Designing a minibinder against an OmpA family protein

The target is an OmpA family protein from Alphaproteobacteria.

Target sequence: MRVGFDSGSAKLGPQASQQLKRIAEGMSKDEQLRLQLLAYAGGTSETASQARRLSLSRALAARSYLIGEGVRSTRIDVRALGNKSEGGPPDRIDIIITKR

Starting minibinder: SNEEDEELRLSARAKKVAFRLLDIIEKTRNKEDLRRILEILKRYENNPRIAFPIRFLIDHVKEKLSQ

Modelled complex:
């Protein structure tokens, strides 16, 4: 599942927030679920530092939103991967739901 | 509620610290200094309250040392 961002922004738009809220609701129904968030940002090798910072901000924003929706932080694993996406929209978070 | 609010406050502080440390790491050119930073960061990598920012910073220091 993918959550998109506007270029250069770490702000959660209405659609991104709704997606995260639906995930949080699902998490509340099954305590064995865990989340992995893989955050990316667009950029080139020359702007890798900016992409790293932006992807970190995105990861933290999504994590904070989920905590605020009642997901315990120990159930959320996040990674900030900068400009290292391998296809698809570069300004995104990939959400992987797993069972413990 | 009060537990969620406290965790969110701690996350905000951890975020500010993480970005300040990232600035320091990015401006550090001396590999000996980078190794010292890595050693300090590794002391905290298993602390569940801050593990994510610390592991992110560790990965960045290791990448910079490999350049």
């Amino acid at each position: 599942m993918r959550v998109g961002f506007d270029s250069g922004s770490a702000k959660l738009g209405p659609q991104a927030s709704q997606q995260l809220k639906r995930i949080a609701e699902g998490m509340s129904k099954d305590e064995q679920l865990r989340l992995q968030l893989l955050a990316y940002a667009g950029g080139t090798s020359e702007t890798a530092s900016q992409a790293r910072r932006l992807s970190l901000s995105r990861a933290l924003a999504a994590r904070s939103y989920l905590i605020g929706e009642g997901v315990r932080s120990t159930r959320i694993d996040v990674r900030a991967l900068g400009n290292k996406s391998e296809g698809g929209p570069p300004d995104r978070i990939d959400i992987i739901i797993t069972k413990r | 509620s009060n537990e969620e609010d406290e965790e969110l406050r701690l996350s905000a502080r951890a975020k500010k610290v993480a970005f300040r440390l990232l600035d320091i790491i990015e401006k550090t050119r001396n590999k000996e200094d980078l190794r010292r930073i890595l050693e300090i960061l590794k002391r905290y990598e298993n602390n569940p309250r801050i593990a994510f920012p610390i592991r992110f910073l560790i990965d960045h220091v290791k990448e910079k040392l490999s350049q």

All structures and binding effects here are computed rather than measured, so however plausible, they remain predictions.

In the binder's first helix, Leu8 rests on target Ser64 and Ile67, and Leu22 on target Arg53. Is the L8I/L22Q variant predicted to bind more tightly or more loosely than the starting design? More tightly, and it becomes the running best. Ile8 keeps Ser64 but leaves Ile67, which binder Glu4 picks up. Gln22 still lies against Arg53 and adds hydrogen bonds to it and to target Ser49. An amide plausibly suits this polar patch, though neither substitution is tested alone.

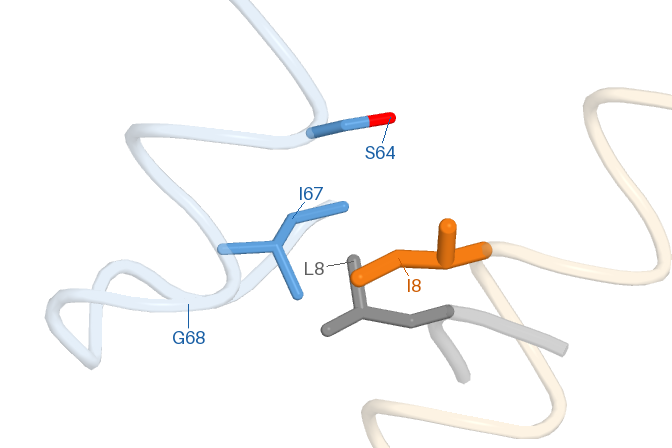
L8I beside target Ser64, Ile67 and Gly68, with the old side chain gray, the new one orange and target residues blue. Here and below, any dashes link polar atoms that lie close in one sampled model; only those that persist from model to model count as bonds in the text.

Binder Ser11 hydrogen-bonds to target Arg63, Phe19 touches Arg53 and Leu56, Phe52 touches Leu60, Arg63 and Val78, and Glu63 forms salt bridges with Arg52 and Lys84. Does S11A/F19L/F52I/E63A reduce the predicted affinity? Yes, greatly, and no reliable complex emerges. Losing a hydroxyl, a charge and both aromatic rings may strip away too much, but the blame cannot be divided.

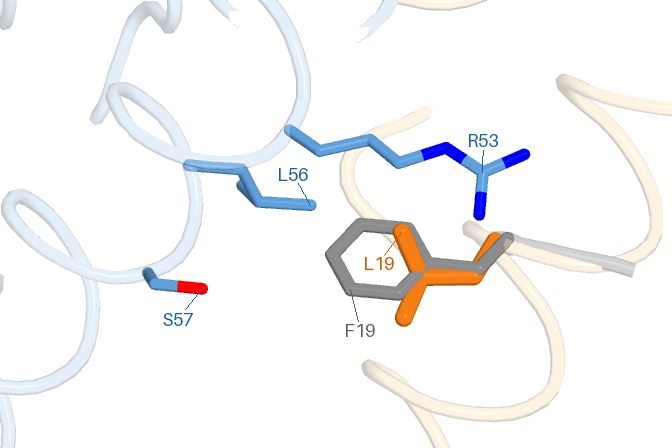
F19L laid onto the earlier design's pose, near target Arg53, Leu56 and Ser57.

Besides the Ser11 bond, binder Asp23 pairs with target Arg53, Glu26 grazes Ser49, and Phe56 lies on Arg52 and Leu56. Does S11T/D23N/E26S/F56Y compromise modelled recognition of the target? Yes, severely, leaving the binder's placement uncertain. Removing acids opposite an arginine-rich surface could contribute, as could crowding at 11 or 56.

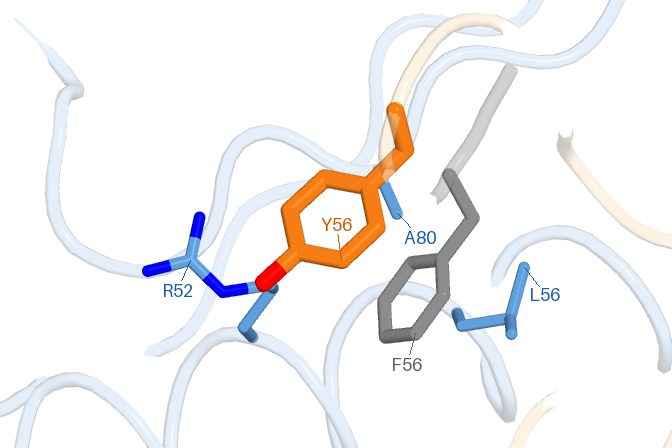
F56Y laid onto the earlier design's pose, near target Arg52, Leu56 and Ala80.

Binder Phe19 covers target Arg53 and Leu56, while Glu63 reaches Arg52 and Lys84. Does F19Q/E63Y give better predicted affinity than the running best? No, far poorer, with no dependable binding arrangement. Glutamine offers less nonpolar surface and tyrosine cannot form salt bridges, so either could be responsible.

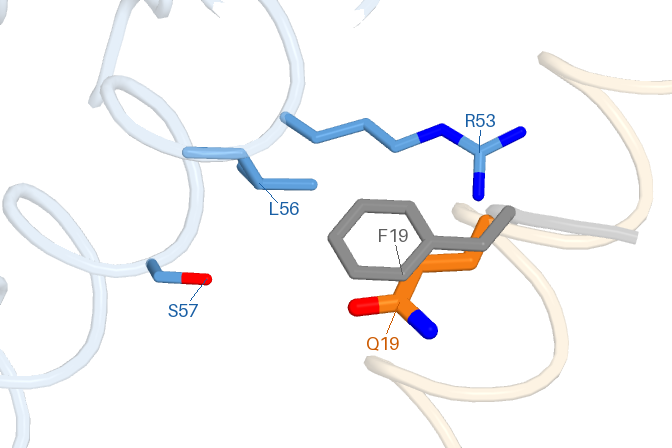
F19Q laid onto the earlier design's pose, near target Arg53, Leu56 and Ser57.

Binder Phe52, in the third helix, sits against target Leu60, Arg63 and Val78. Would F52W be expected to bind more tightly or more loosely? Much more loosely, and the complex no longer takes a clear shape. The larger ring may not fit with the neighbors it has in this design.

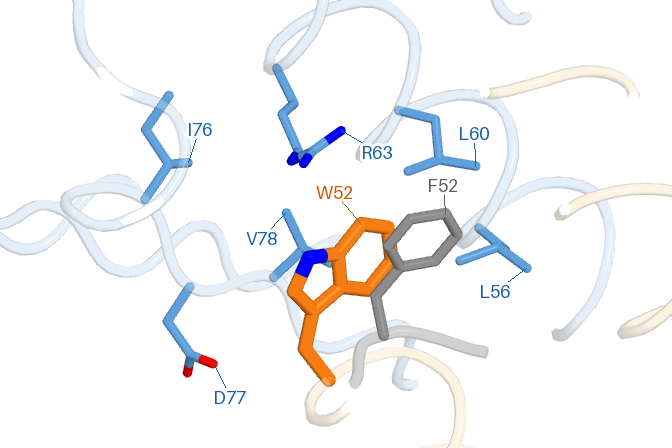
F52W laid onto the earlier design's pose, near target Leu56, Leu60, Arg63 and Val78.

Binder Glu4 touches target Ile67, whereas Glu45, in the second helix, has no lasting contact. Does E4P/E45L lower the computed affinity? Yes, sharply, and the binder finds no convincing position. Proline might disturb the start of the first helix, but its effect is not separated from that of Leu45.

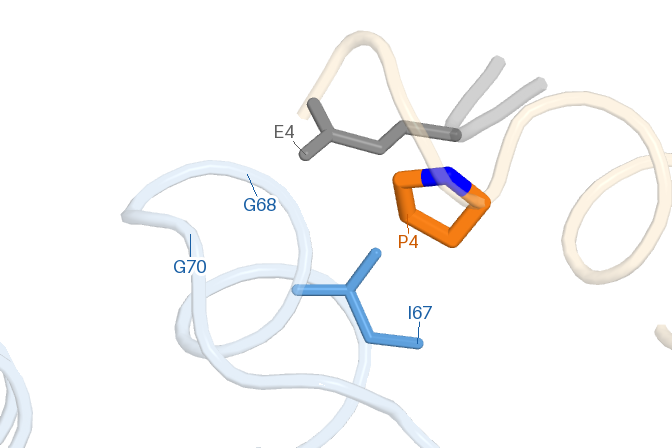
E4P laid onto the earlier design's pose, near target Ile67, Gly68 and Gly70.

Binder Asp23 makes a salt bridge with target Arg53. Does D23A compromise predicted recognition? No, recognition improves, and the substitution is kept. Ala23 makes no steady contact, and binder Gln22 loses its bond to target Ser49, so the contacts do not explain the gain. Perhaps alanine's preference for helices outweighs an exposed salt bridge.

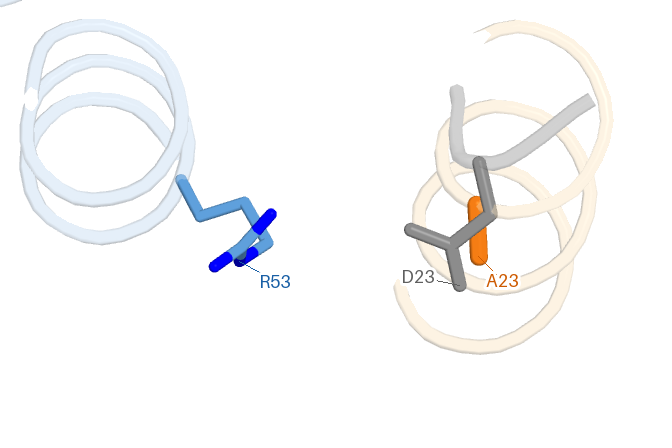
D23A beside target Arg53.

With Ala23 in place, binder Phe52 rests on target Leu60 and Val78. Does F52W now give better expected affinity than the running best? No, far poorer, again without a trustworthy complex. The change at 23 apparently does nothing to accommodate the larger ring.

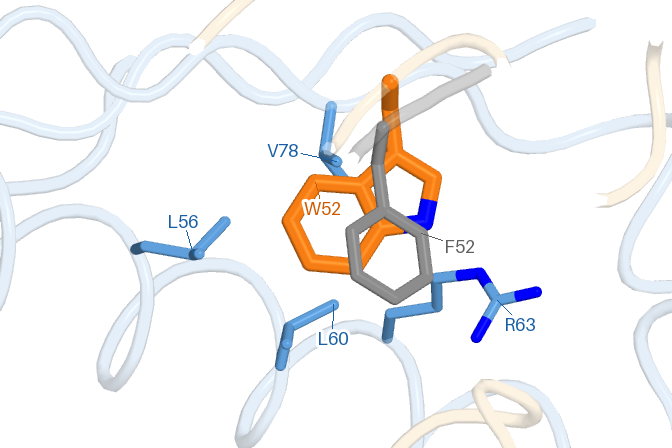
F52W laid onto the earlier design's pose, near target Leu56, Leu60, Arg63 and Val78.

Binder Lys15 lies across target Leu56 and Leu60 and hydrogen-bonds to Ser57, while Phe56 touches Arg52, Arg53 and Leu56. Is K15V/F56W modelled to bind more tightly or more loosely? Much more tightly, and both substitutions are carried forward. Val15 gives up Ser57 but keeps the leucines. Trp56 retains the old contacts, reaches target Ala80 and hydrogen-bonds to the backbone of Arg52. Binder Phe52 also regains target Leu56 and Arg63. Valine likely suits the leucines better than a charged side chain does, and tryptophan's ring NH supplies a donor that phenylalanine lacks, but the credit belongs to the pair.

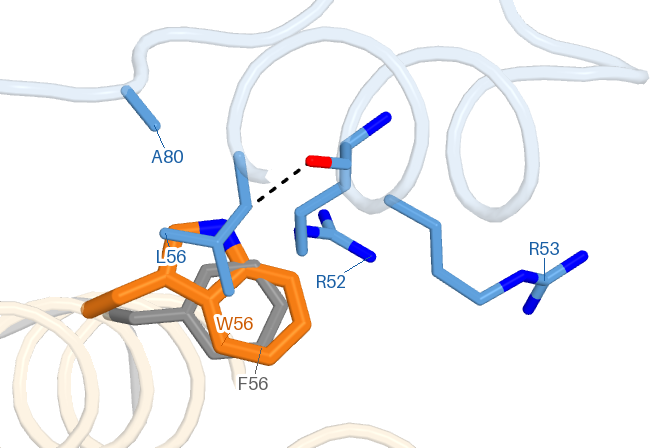
F56W beside target Arg52, Arg53, Leu56 and Ala80.

Binder Ile8 meets target Ser64 and Ile67, Ala12 brushes Leu60, Gln22 bonds to Ser49 and Arg53, and Phe52 contacts Leu56, Leu60, Arg63 and Val78. Does I8W/A12M/Q22V/F52Y reduce the predicted affinity? Yes, heavily, and no well-defined complex forms. Added bulk at 8, 12 and 52 may crowd the interface, and valine cannot make glutamine's hydrogen bonds.

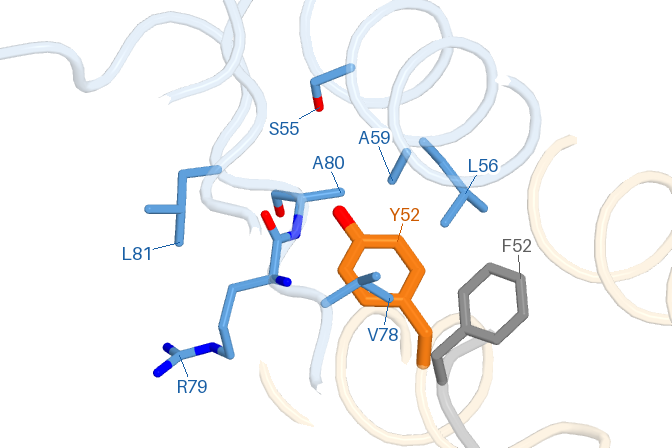
F52Y laid onto the earlier design's pose, near target Leu56, Ala59, Val78 and Ala80.

Binder Arg49 sits in a loop, with no persistent contact with the target. Does R49Y compromise computed recognition? Yes, badly, and the binding arrangement becomes uncertain. The contacts offer no explanation, though the loop might help position the third helix.

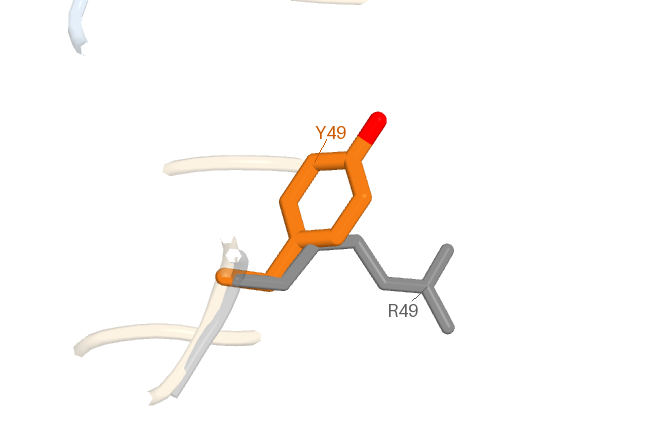
R49Y laid onto the earlier design's pose, with no target residue close enough to draw.

Binder Phe52 nestles among target Leu56, Leu60, Arg63 and Val78. Does F52Y alone give better predicted affinity than the running best? No, poorer. Tyr52 keeps the other partners but loses Leu60, and binder Gln22 lets go of target Ser49. A hydroxyl is probably unwelcome in this largely nonpolar site.

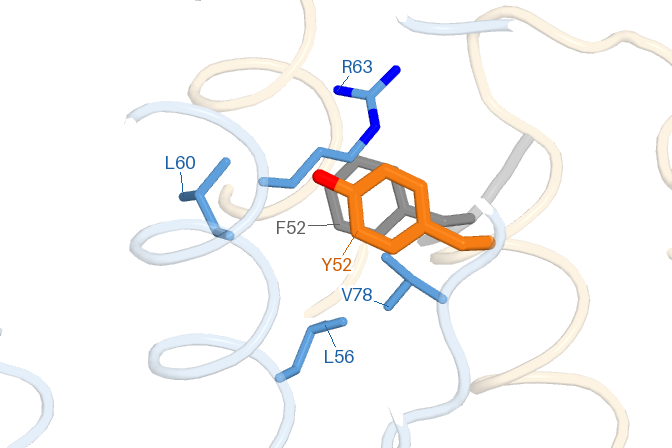
F52Y beside target Leu56, Leu60, Arg63 and Val78.

Binder Arg9 and Glu45 make no regular target contact, Phe52 occupies that same site, and His60 leans on and hydrogen-bonds to target Arg52. Should R9A/E45L/F52W/H60I bind more tightly or more loosely, by prediction? More tightly, and it becomes the running best. Ala9 and Leu45 stay clear of the target, Trp52 keeps all of phenylalanine's partners, and Ile60 touches Arg52 without the hydrogen bond. No single substitution can claim the gain. Since F52W alone fared poorly in earlier designs, its fit seems to depend on context, perhaps on Val15 and Trp56 or on the substitutions made alongside it.

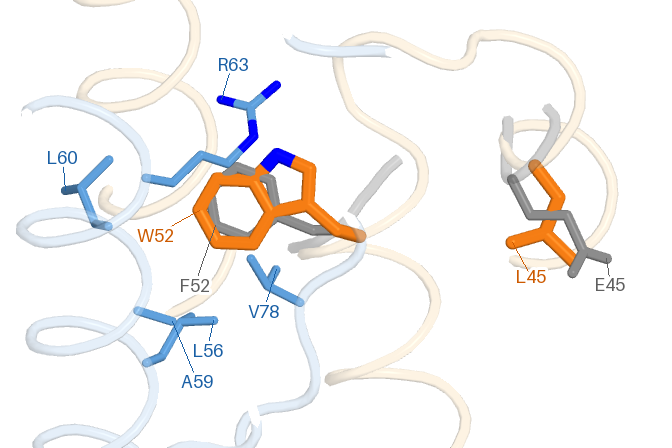
F52W and E45L, shown with target Leu56, Ala59, Leu60, Arg63 and Val78.

Binder Glu7 forms a salt bridge with target Arg63, hydrogen-bonds to Ser73 and touches Ile67. Does E7F reduce the expected affinity? Yes, by a large margin. Phe7 lies against the same residues but makes neither polar interaction, which suggests that this spot needs the carboxylate more than extra nonpolar surface.

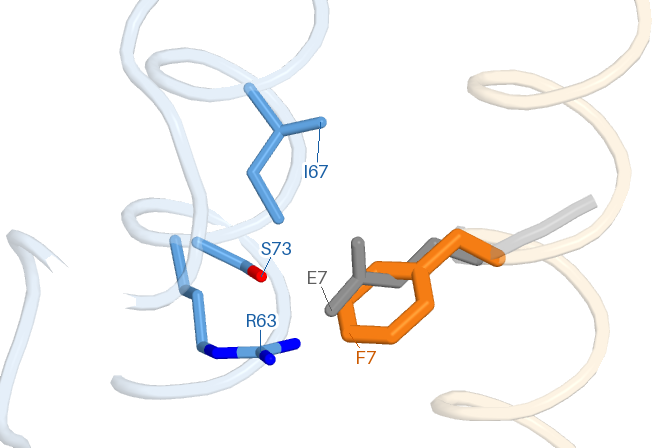
E7F beside target Arg63, Ile67 and Ser73.

Binder Val15 covers target Leu56 and Leu60, and Trp52 touches those leucines along with Arg63 and Val78. Does V15I/W52R compromise predicted recognition? Yes, severely. The binder adopts a different pose, with Ile15 on target Arg53 and Leu56, and its new Arg52 on target Ala61 and Ser64. A positive charge likely suits neither the nonpolar site nor nearby target Arg63, although V15I may contribute.

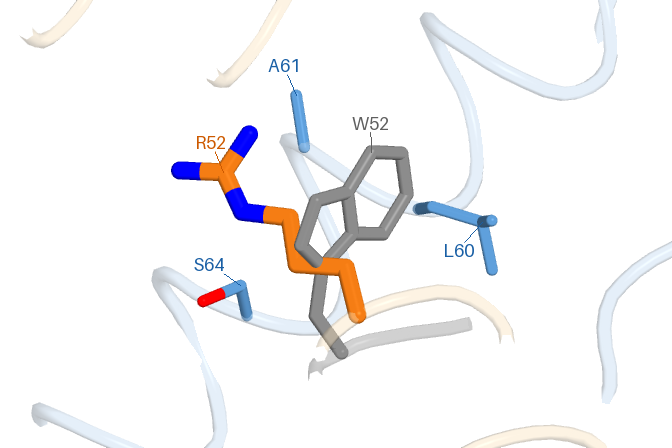
W52R with the old binder laid onto the new pose, near target Leu60, Ala61 and Ser64.

Binder Ser11 hydrogen-bonds to target Arg63. Does S11Y give better modelled affinity than the running best? No, far poorer. Tyr11 presses against Arg63 without the hydrogen bond, probably because the ring carries its hydroxyl too far out.

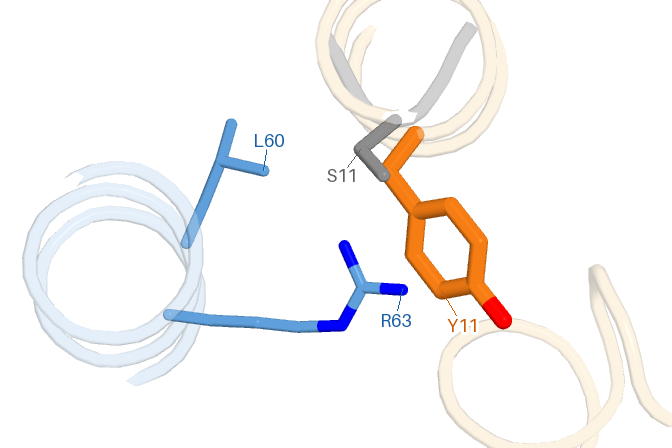
S11Y beside target Leu60 and Arg63.

The best design overall, predicted to bind far better than the start, carries L8I/R9A/K15V/L22Q/D23A/E45L/F52W/F56W/H60I.

Final sequence: SNEEDEEIALSARAVKVAFRLQAIIEKTRNKEDLRRILEILKRYLNNPRIAWPIRWLIDIVKEKLSQ

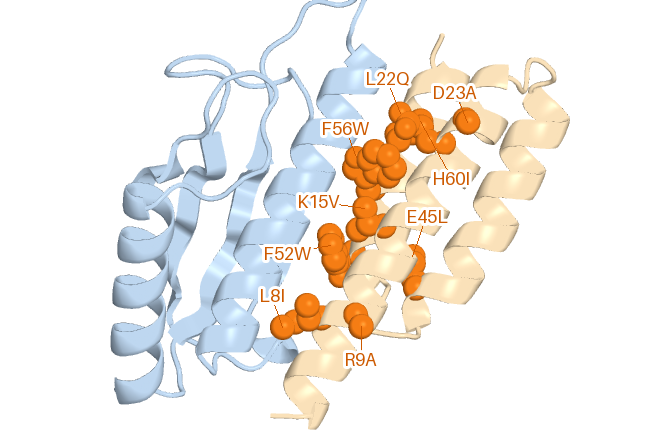
The final complex, with the target pale blue, the binder pale orange and side chains that differ from the start as orange spheres.

The predictions favor a nonpolar center over target Leu56, Leu60, Val78 and Ala80, supplied by binder Val15, Phe19 and aromatic rings at 52 and 56. Tryptophan at 56 also bonds to the target backbone, while tryptophan at 52 appears to need suitable neighbors. Binder Ile8 and Ile60 extend the packing to target Ile67 and Arg52, respectively.

Around that center, the predictions favor polar partners for the target's basic residues, most clearly binder Glu7 and the small Ser11 at target Arg63. The best design also keeps binder Gln22 at target Arg53, Glu63 at target Arg52 and Lys84, and Arg55 at target Asp77, though none is tested alone. Not every salt bridge helps, since alanine is preferred to aspartate at binder position 23. The predictions argue against bulky rings at binder positions 7 and 11, tyrosine at 52 or loop position 49, and probably a positive charge at 52.